# Substitutions in a minibinder against RelE

The target is the bacterial addiction module toxin RelE.

Target sequence: MKKIVILPSFERSIRRFTSTEKDRLIITLEKFNDFLVTGRISSGLGFKKIRHDIYEFRIDIRLRVIVKDEDDALYMVLAGTHEDIKRYLKDFS

Starting minibinder: MSAERRRRLRRLERQQRRAIARARARGVDPGEDLALKPRLRAALVLPNGQEARVSYEKTPSGENAWIIDYDADLDQ

This is the structural model for those sequences.
Amino acid sequence: MKKIVILPSFERSIRRFTSTEKDRLIITLEKFNDFLVTGRISSGLGFKKIRHDIYEFRIDIRLRVIVKDEDDALYMVLAGTHEDIKRYLKDFS
Amino acid sequence: MSAERRRRLRRLERQQRRAIARARARGVDPGEDLALKPRLRAALVLPNGQEARVSYEKTPSGENAWIIDYDADLDQ
């Protein structure tokens, strides 16, 4: 059985999003869910591996989502800009 | 949105309210942003035709988090 875990870091990162950014996030998460179900990457999702067990996909040209895939769960870690992600990965290593 | 999907969304919303109540009884406040936006959680986790269970529990790392658990997983 597969779980999705929404970490507090993800919630904190999206708290600052405008209404428009949250709407884009919702659309992006639906595309990501479709990818998880079908295995097909929709146009513009930009899904890629950035480190062992860490993946990213795009909300728009500026904002991205970081997920961590572990044995029994997919962790929603962070949403933010390239600089937000760079900062996170620096601390994570 | 189909009538079936609307019923599942309403069940998810009820589960979220119960999970928030249980967390507050434990002295933990899950935060308002995702608790107030069930559509966002639904977008993350409701694969076509599948039931999802929602809870707010401590992870192995010690942080409380929303956990969405469903019957069918992704094909590997």
């Amino acid at each position: 059985m597969k779980k999705i875990v929404i970490l507090p870091s993800f919630e904190r990162s999206i708290r600052r999003f405008t209404s428009t950014e949250k709407d884009r996030l919702i659309i992006t998460l639906e595309k990501f869910n479709d990818f998880l179900v079908t295995g097909r990457i929709s146009s513009g999702l930009g899904f890629k591996k950035i480190r062992h067990d860490i993946y990213e996909f795009r909300i728009d040209i500026r904002l991205r989502v970081i997920v961590k895939d572990e044995d029994d769960a997919l962790y929603m870690v962070l949403a933010g800009t390239h600089e937000d992600i760079k900062r996170y990965l620096k601390d994570f290593s | 949105m189909s009538a079936e999907r609307r019923r599942r969304l309403r069940r998810l919303e009820r589960q979220q309210r119960r999970a928030i109540a249980r967390a507050r009884a434990r002295g933990v406040d899950p935060g308002e942003d995702l608790a107030l936006k069930p559509r966002l959680r639904a977008a993350l986790v409701l694969p076509n035709g599948q039931e999802a269970r929602v809870s707010y529990e401590k992870t192995p790392s010690g942080e409380n988090a929303w956990i969405i658990d469903y019957d069918a997983d992704l094909d590997q």

All structures and binding outcomes here are computed predictions rather than measurements.

## Round 1

I67Y+D71I is predicted to bind far worse than the starting design, which remains the working design. The binder's I67, on its second strand, lies against target K3, while loop residue D71 only grazes target M1. The variant cannot be placed reliably, so its contacts offer no explanation.

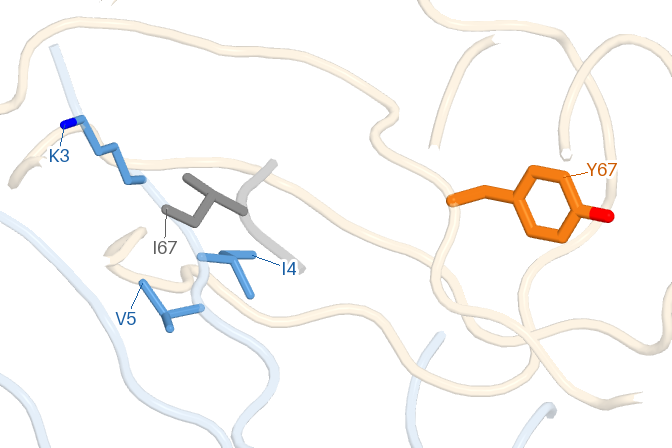
I67Y laid onto the earlier pose near target K3, I4 and V5, with the old side chain gray, the new one orange and target residues blue. These views use one predicted model apiece and draw its polar contacts as dashes; the text goes by what most predictions agree on, which may be fewer bonds.

## Round 2

L34H+W66Y is predicted to diminish binding and is dropped. On the binder's second helix, L34 rests against target I6 and E11, whereas histidine makes no lasting contact. Y66 keeps the tryptophan's packing and backbone hydrogen bonding with target I6, so the lost leucine contact is the likelier cause.

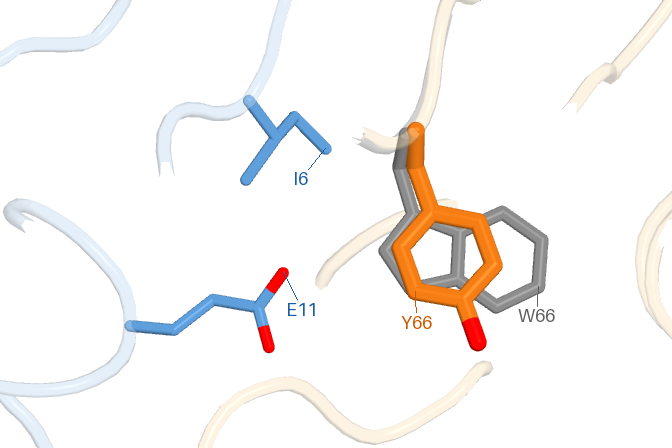
W66Y beside target I6 and E11.

## Round 3

E4R+R41L is predicted to boost binding greatly and becomes the working design. Neither new helical side chain holds onto the target, and the old R41 merely brushed target I6. Elsewhere, binder R5 gains a salt bridge to target E30, A43 meets target I26, and P47 moves from target V37 to E30. Any benefit appears indirect.

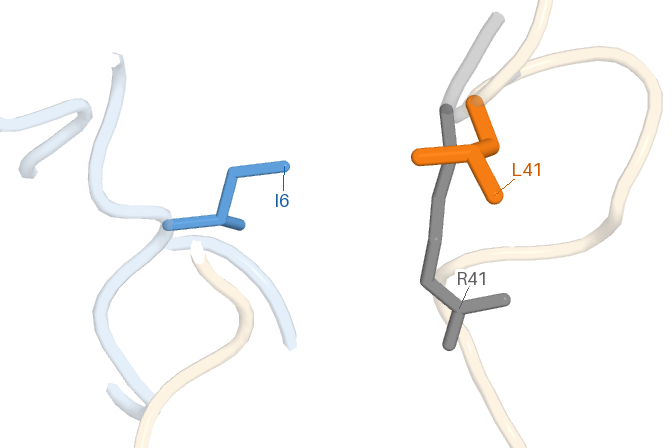
R41L beside target I6.

## Round 4

D33W+L44S is predicted to bind much worse and is discarded. In the binder's loop, W33 trades a salt bridge with target R15 for packing against I6, F10, E11 and I14. Serine at binder position 44, however, gives up leucine's hold on target I4, I6 and L29. Uncovering that hydrophobic patch probably costs more than the tryptophan can repay.

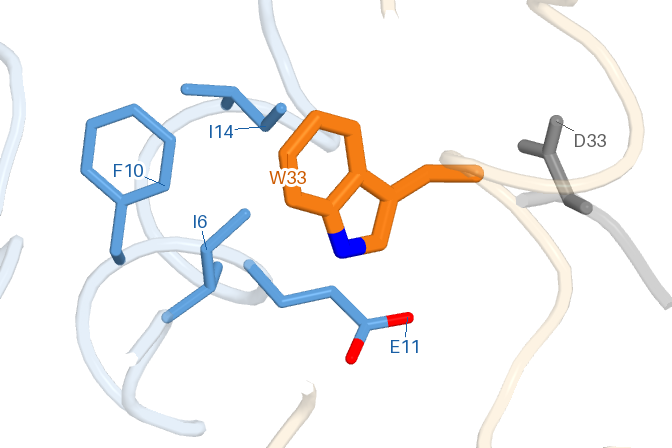
D33W among target I6, F10, E11 and I14, with the old binder laid onto the new pose.

## Round 5

Binding is predicted to be worse with L40I+I68A, so the working design stands. The binder's helical L40 reaches target L25 and I26, but isoleucine, branching nearer the backbone, retains only I26. A68 preserves the backbone pairing with target I4, although alanine favors a strand less. Either change could contribute.

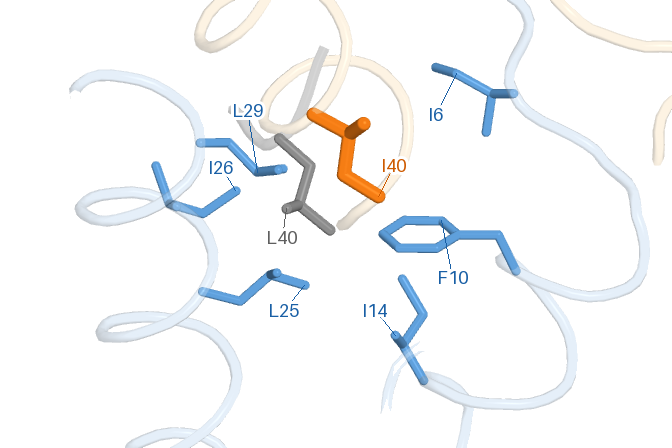
L40I near target I6, F10, I14, L25, I26 and L29.

## Round 6

E63N+I67N is predicted to diminish binding sharply and is not kept. These binder strand residues originally contact target P8 and K3, respectively, and no dependable pose emerges once they change. Asparagine is a poorer strand former than isoleucine, which may matter at position 67.

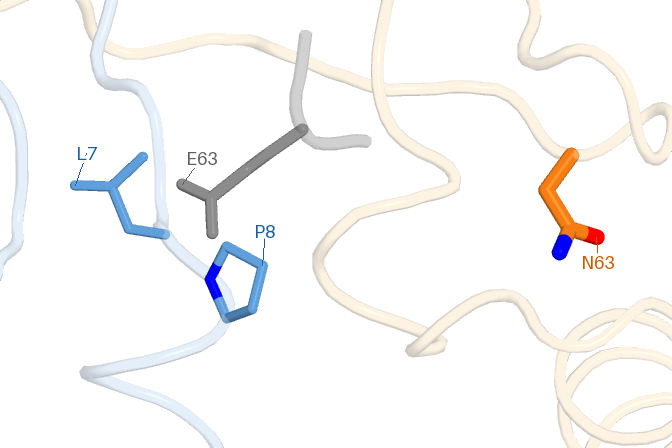
E63N laid onto the earlier pose near target L7 and P8.

## Round 7

P38L+N64P is predicted to bind better, and both substitutions are carried forward. Binder position 38 stays clear of the target, and position 64 still just skims target P8. Removing a proline may steady the second helix, where K37 now leans on target E11 and L40 reaches target I14, though L44 loses its backbone hydrogen bond to target N33.

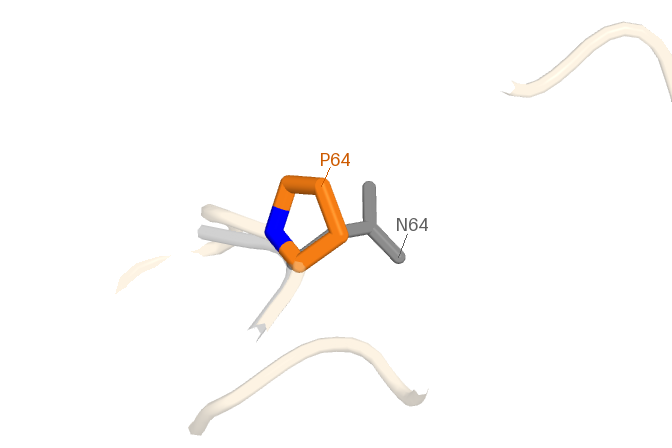
N64P, with no target residue close enough to be drawn.

## Round 8

A43H+I67M is predicted to bind far worse and is set aside. The binder's small A43 sits against target L29, and I67 lies along target K3 and V5. Histidine might crowd the helix contact, and methionine might support the strand less well, but the variant's placement is too uncertain to tell.

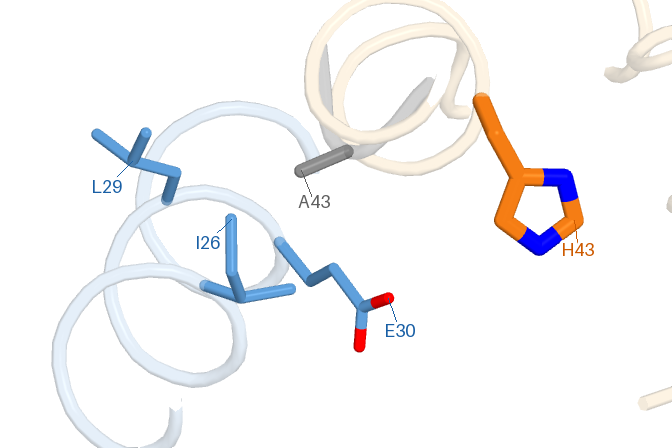
A43H laid onto the earlier pose near target I26, L29 and E30.

## Round 9

P64M+D69Y leaves predicted binding about the same, and the working design is retained. The binder's M64 is as peripheral to target P8 as proline was. On the strand, Y69 loses aspartate's salt bridge to target K3 but still lies against that lysine, suggesting the charge pair is dispensable.

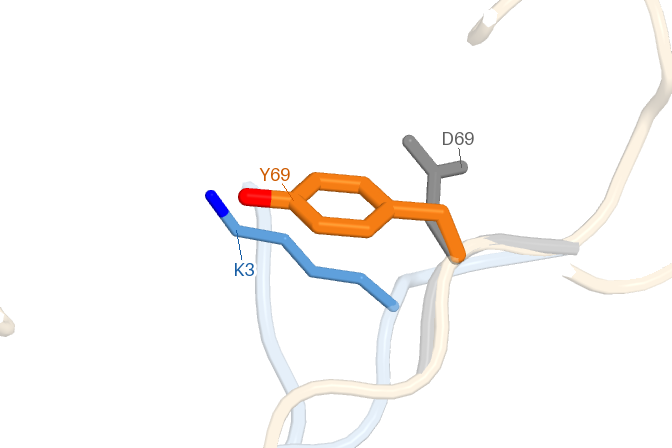
D69Y beside target K3.

## Round 10

L36T+L44I is predicted to diminish binding substantially, so neither substitution stays. The binder's L36 covers target I14 and K22, which the shorter threonine hardly reaches. I44 keeps target I4 and adds I6 and M76, but lets go of L29. Both new residues are beta-branched and suit a helix less than leucine, so hydrophobicity alone may not be enough.

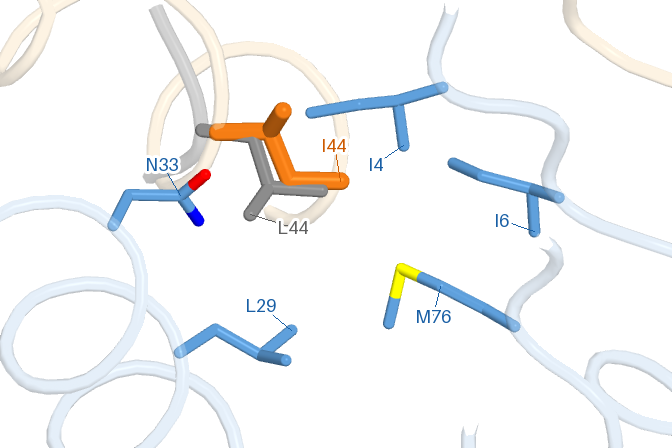
L44I among target I4, I6, L29, N33 and M76.

## Round 11

With L44T+Y70L, the binder is predicted to bind much worse, and the pair is rejected. Binder L44 normally contacts target I4 and L29, while loop residue Y70 covers target M1 and I4. The variant yields no trustworthy pose, but shrinking both side chains plausibly leaves target I4 poorly covered.

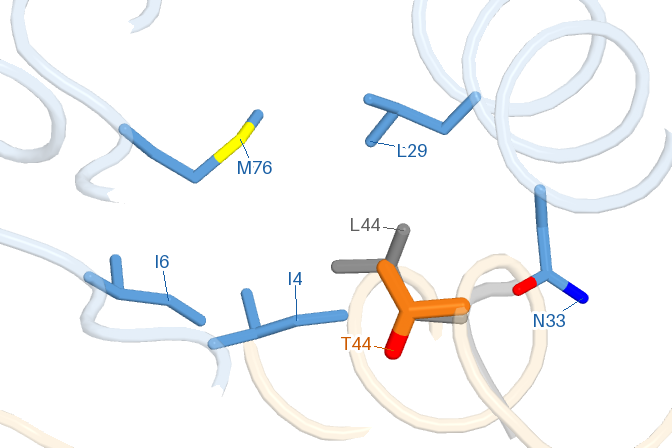
L44T laid onto the earlier pose near target I4, I6, L29, N33 and M76.

## Round 12

A21E+K37M is predicted to boost binding and gives the new working design. Binder position 21, on the first helix, has no persistent target contact before or after. M37 forfeits lysine's salt bridge to target E11, yet still rests against that residue and also reaches I6, whose hydrophobic side chain should suit methionine. Binder L40 gains target L29, while W66 loses its packing against target I6.

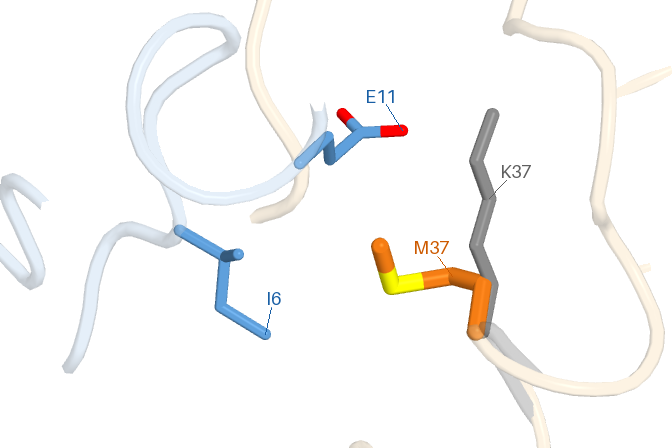
K37M beside target I6 and E11.

## Round 13

M37K+Q50V is predicted to bind worse and is not adopted. The binder's restored K37 recovers the salt bridge to target E11 but loses I6, and L40 slips off target L29. Loop residue V50 makes closer contact with target V37 than glutamine did. The reversal supports methionine at position 37, although Q50V may share responsibility.

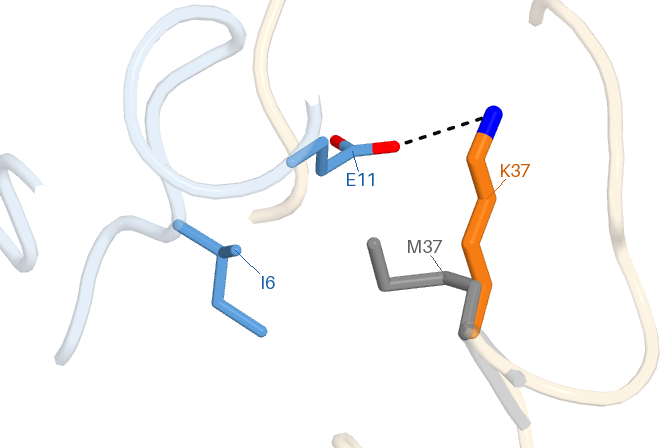
M37K beside target I6 and E11.

## Round 14

A large drop in binding is predicted for P30I+A43E, which is dropped. Binder loop position 30 loses only a faint contact with target E11. E43, however, puts a negative charge close to target E30, where alanine sat lightly. Repulsion may explain why the pose shifts, parting binder R39 from target D23 and I26, and L36 from target I14.

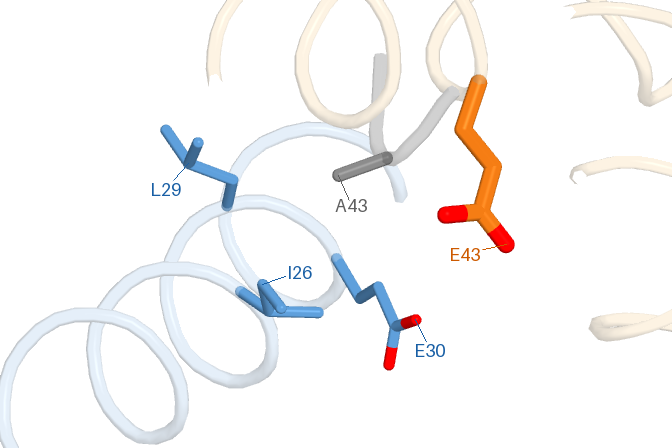
A43E near target I26, L29 and E30.

## Round 15

E63N+W66H is predicted to bind about equally well, so the working design is unchanged. Binder N63 remains marginal to target P8, and H66 keeps the backbone hydrogen bonding to target I6, which needs no particular side chain. Tolerance of E63N here points to I67N as the likelier problem in round 6.

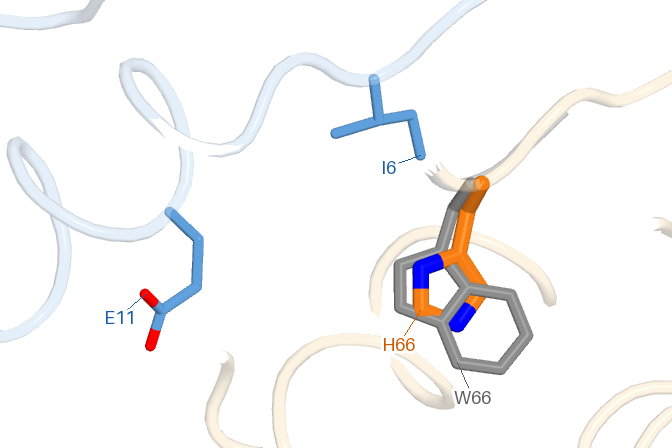
W66H beside target I6 and E11.

## Round 16

L40E+Y70P is predicted to diminish binding severely and is discarded. The binder's L40 spans target I14, L25, I26 and L29, but glutamate makes no stable contact, as expected of a charge facing a hydrophobic patch. P70 keeps target M1 and exchanges I4 for K2, which may add to the loss.

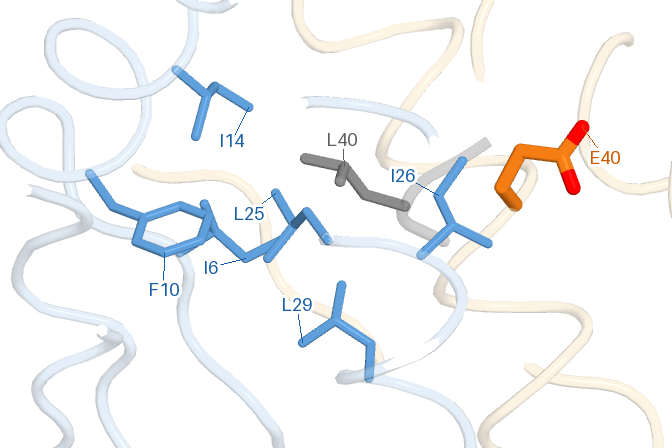
L40E near target I6, F10, I14, L25, I26 and L29.

## Round 17

M37W+A43S is predicted to bind worse and is not kept. The binder's W37 contacts target I6 and E11 as methionine did, while S43 presses closer to target L29 and E30. Meanwhile, binder L36, L40 and L44 lose target I14, L25 and I4, respectively. The larger side chains may unseat the helix.

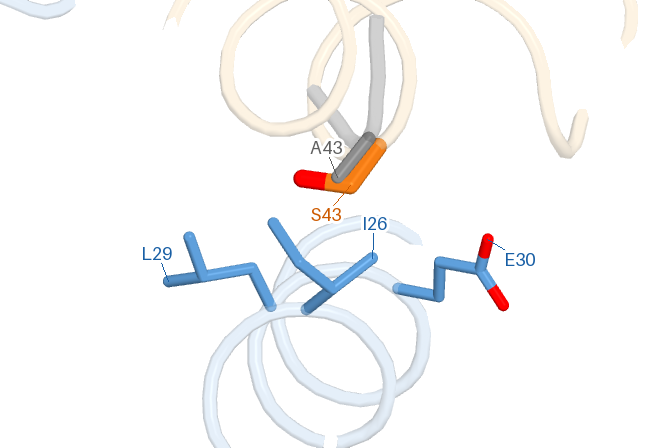
A43S near target I26, L29 and E30.

## The resulting design and what RelE favors

The best design comes from round 12 and carries E4R+A21E+K37M+P38L+R41L+N64P. It is predicted to bind far better than the start, with a confidently modelled interface.

Final sequence: MSARRRRRLRRLERQQRRAIERARARGVDPGEDLALMLRLLAALVLPNGQEARVSYEKTPSGEPAWIIDYDADLDQ

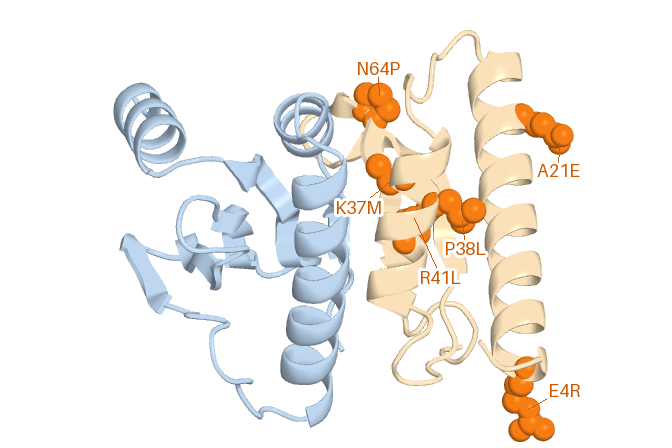
The final complex, with the target pale blue, the binder pale orange and side chains that differ from the start as orange spheres.

Every substitution was made in a pair, so preferences at single positions are inferences. The predictions favor a binder helix with leucines at 36, 40 and 44, covering target I4, I14, L25, I26 and L29, and methionine at 37 against target I6 and E11. Shorter, beta-branched or charged replacements for those leucines are best avoided. Binder position 43 seems to need alanine, and especially not an acid beside target E30.

The predictions also favor a binder strand whose residues 66 and 68 pair through the backbone with target I6 and I4. Isoleucine is worth keeping at 67, since every variant replacing it loses a reliable pose, as is tyrosine at 70 over target M1 and I4. Binder positions 63, 64, 66 and 69 appear more tolerant. Salt bridges from binder R5, D33, R39 and D69 to target E30, K22, D23 and K3, respectively, border the interface, but the predictions give little reason to add a charge pair at the expense of hydrophobic packing.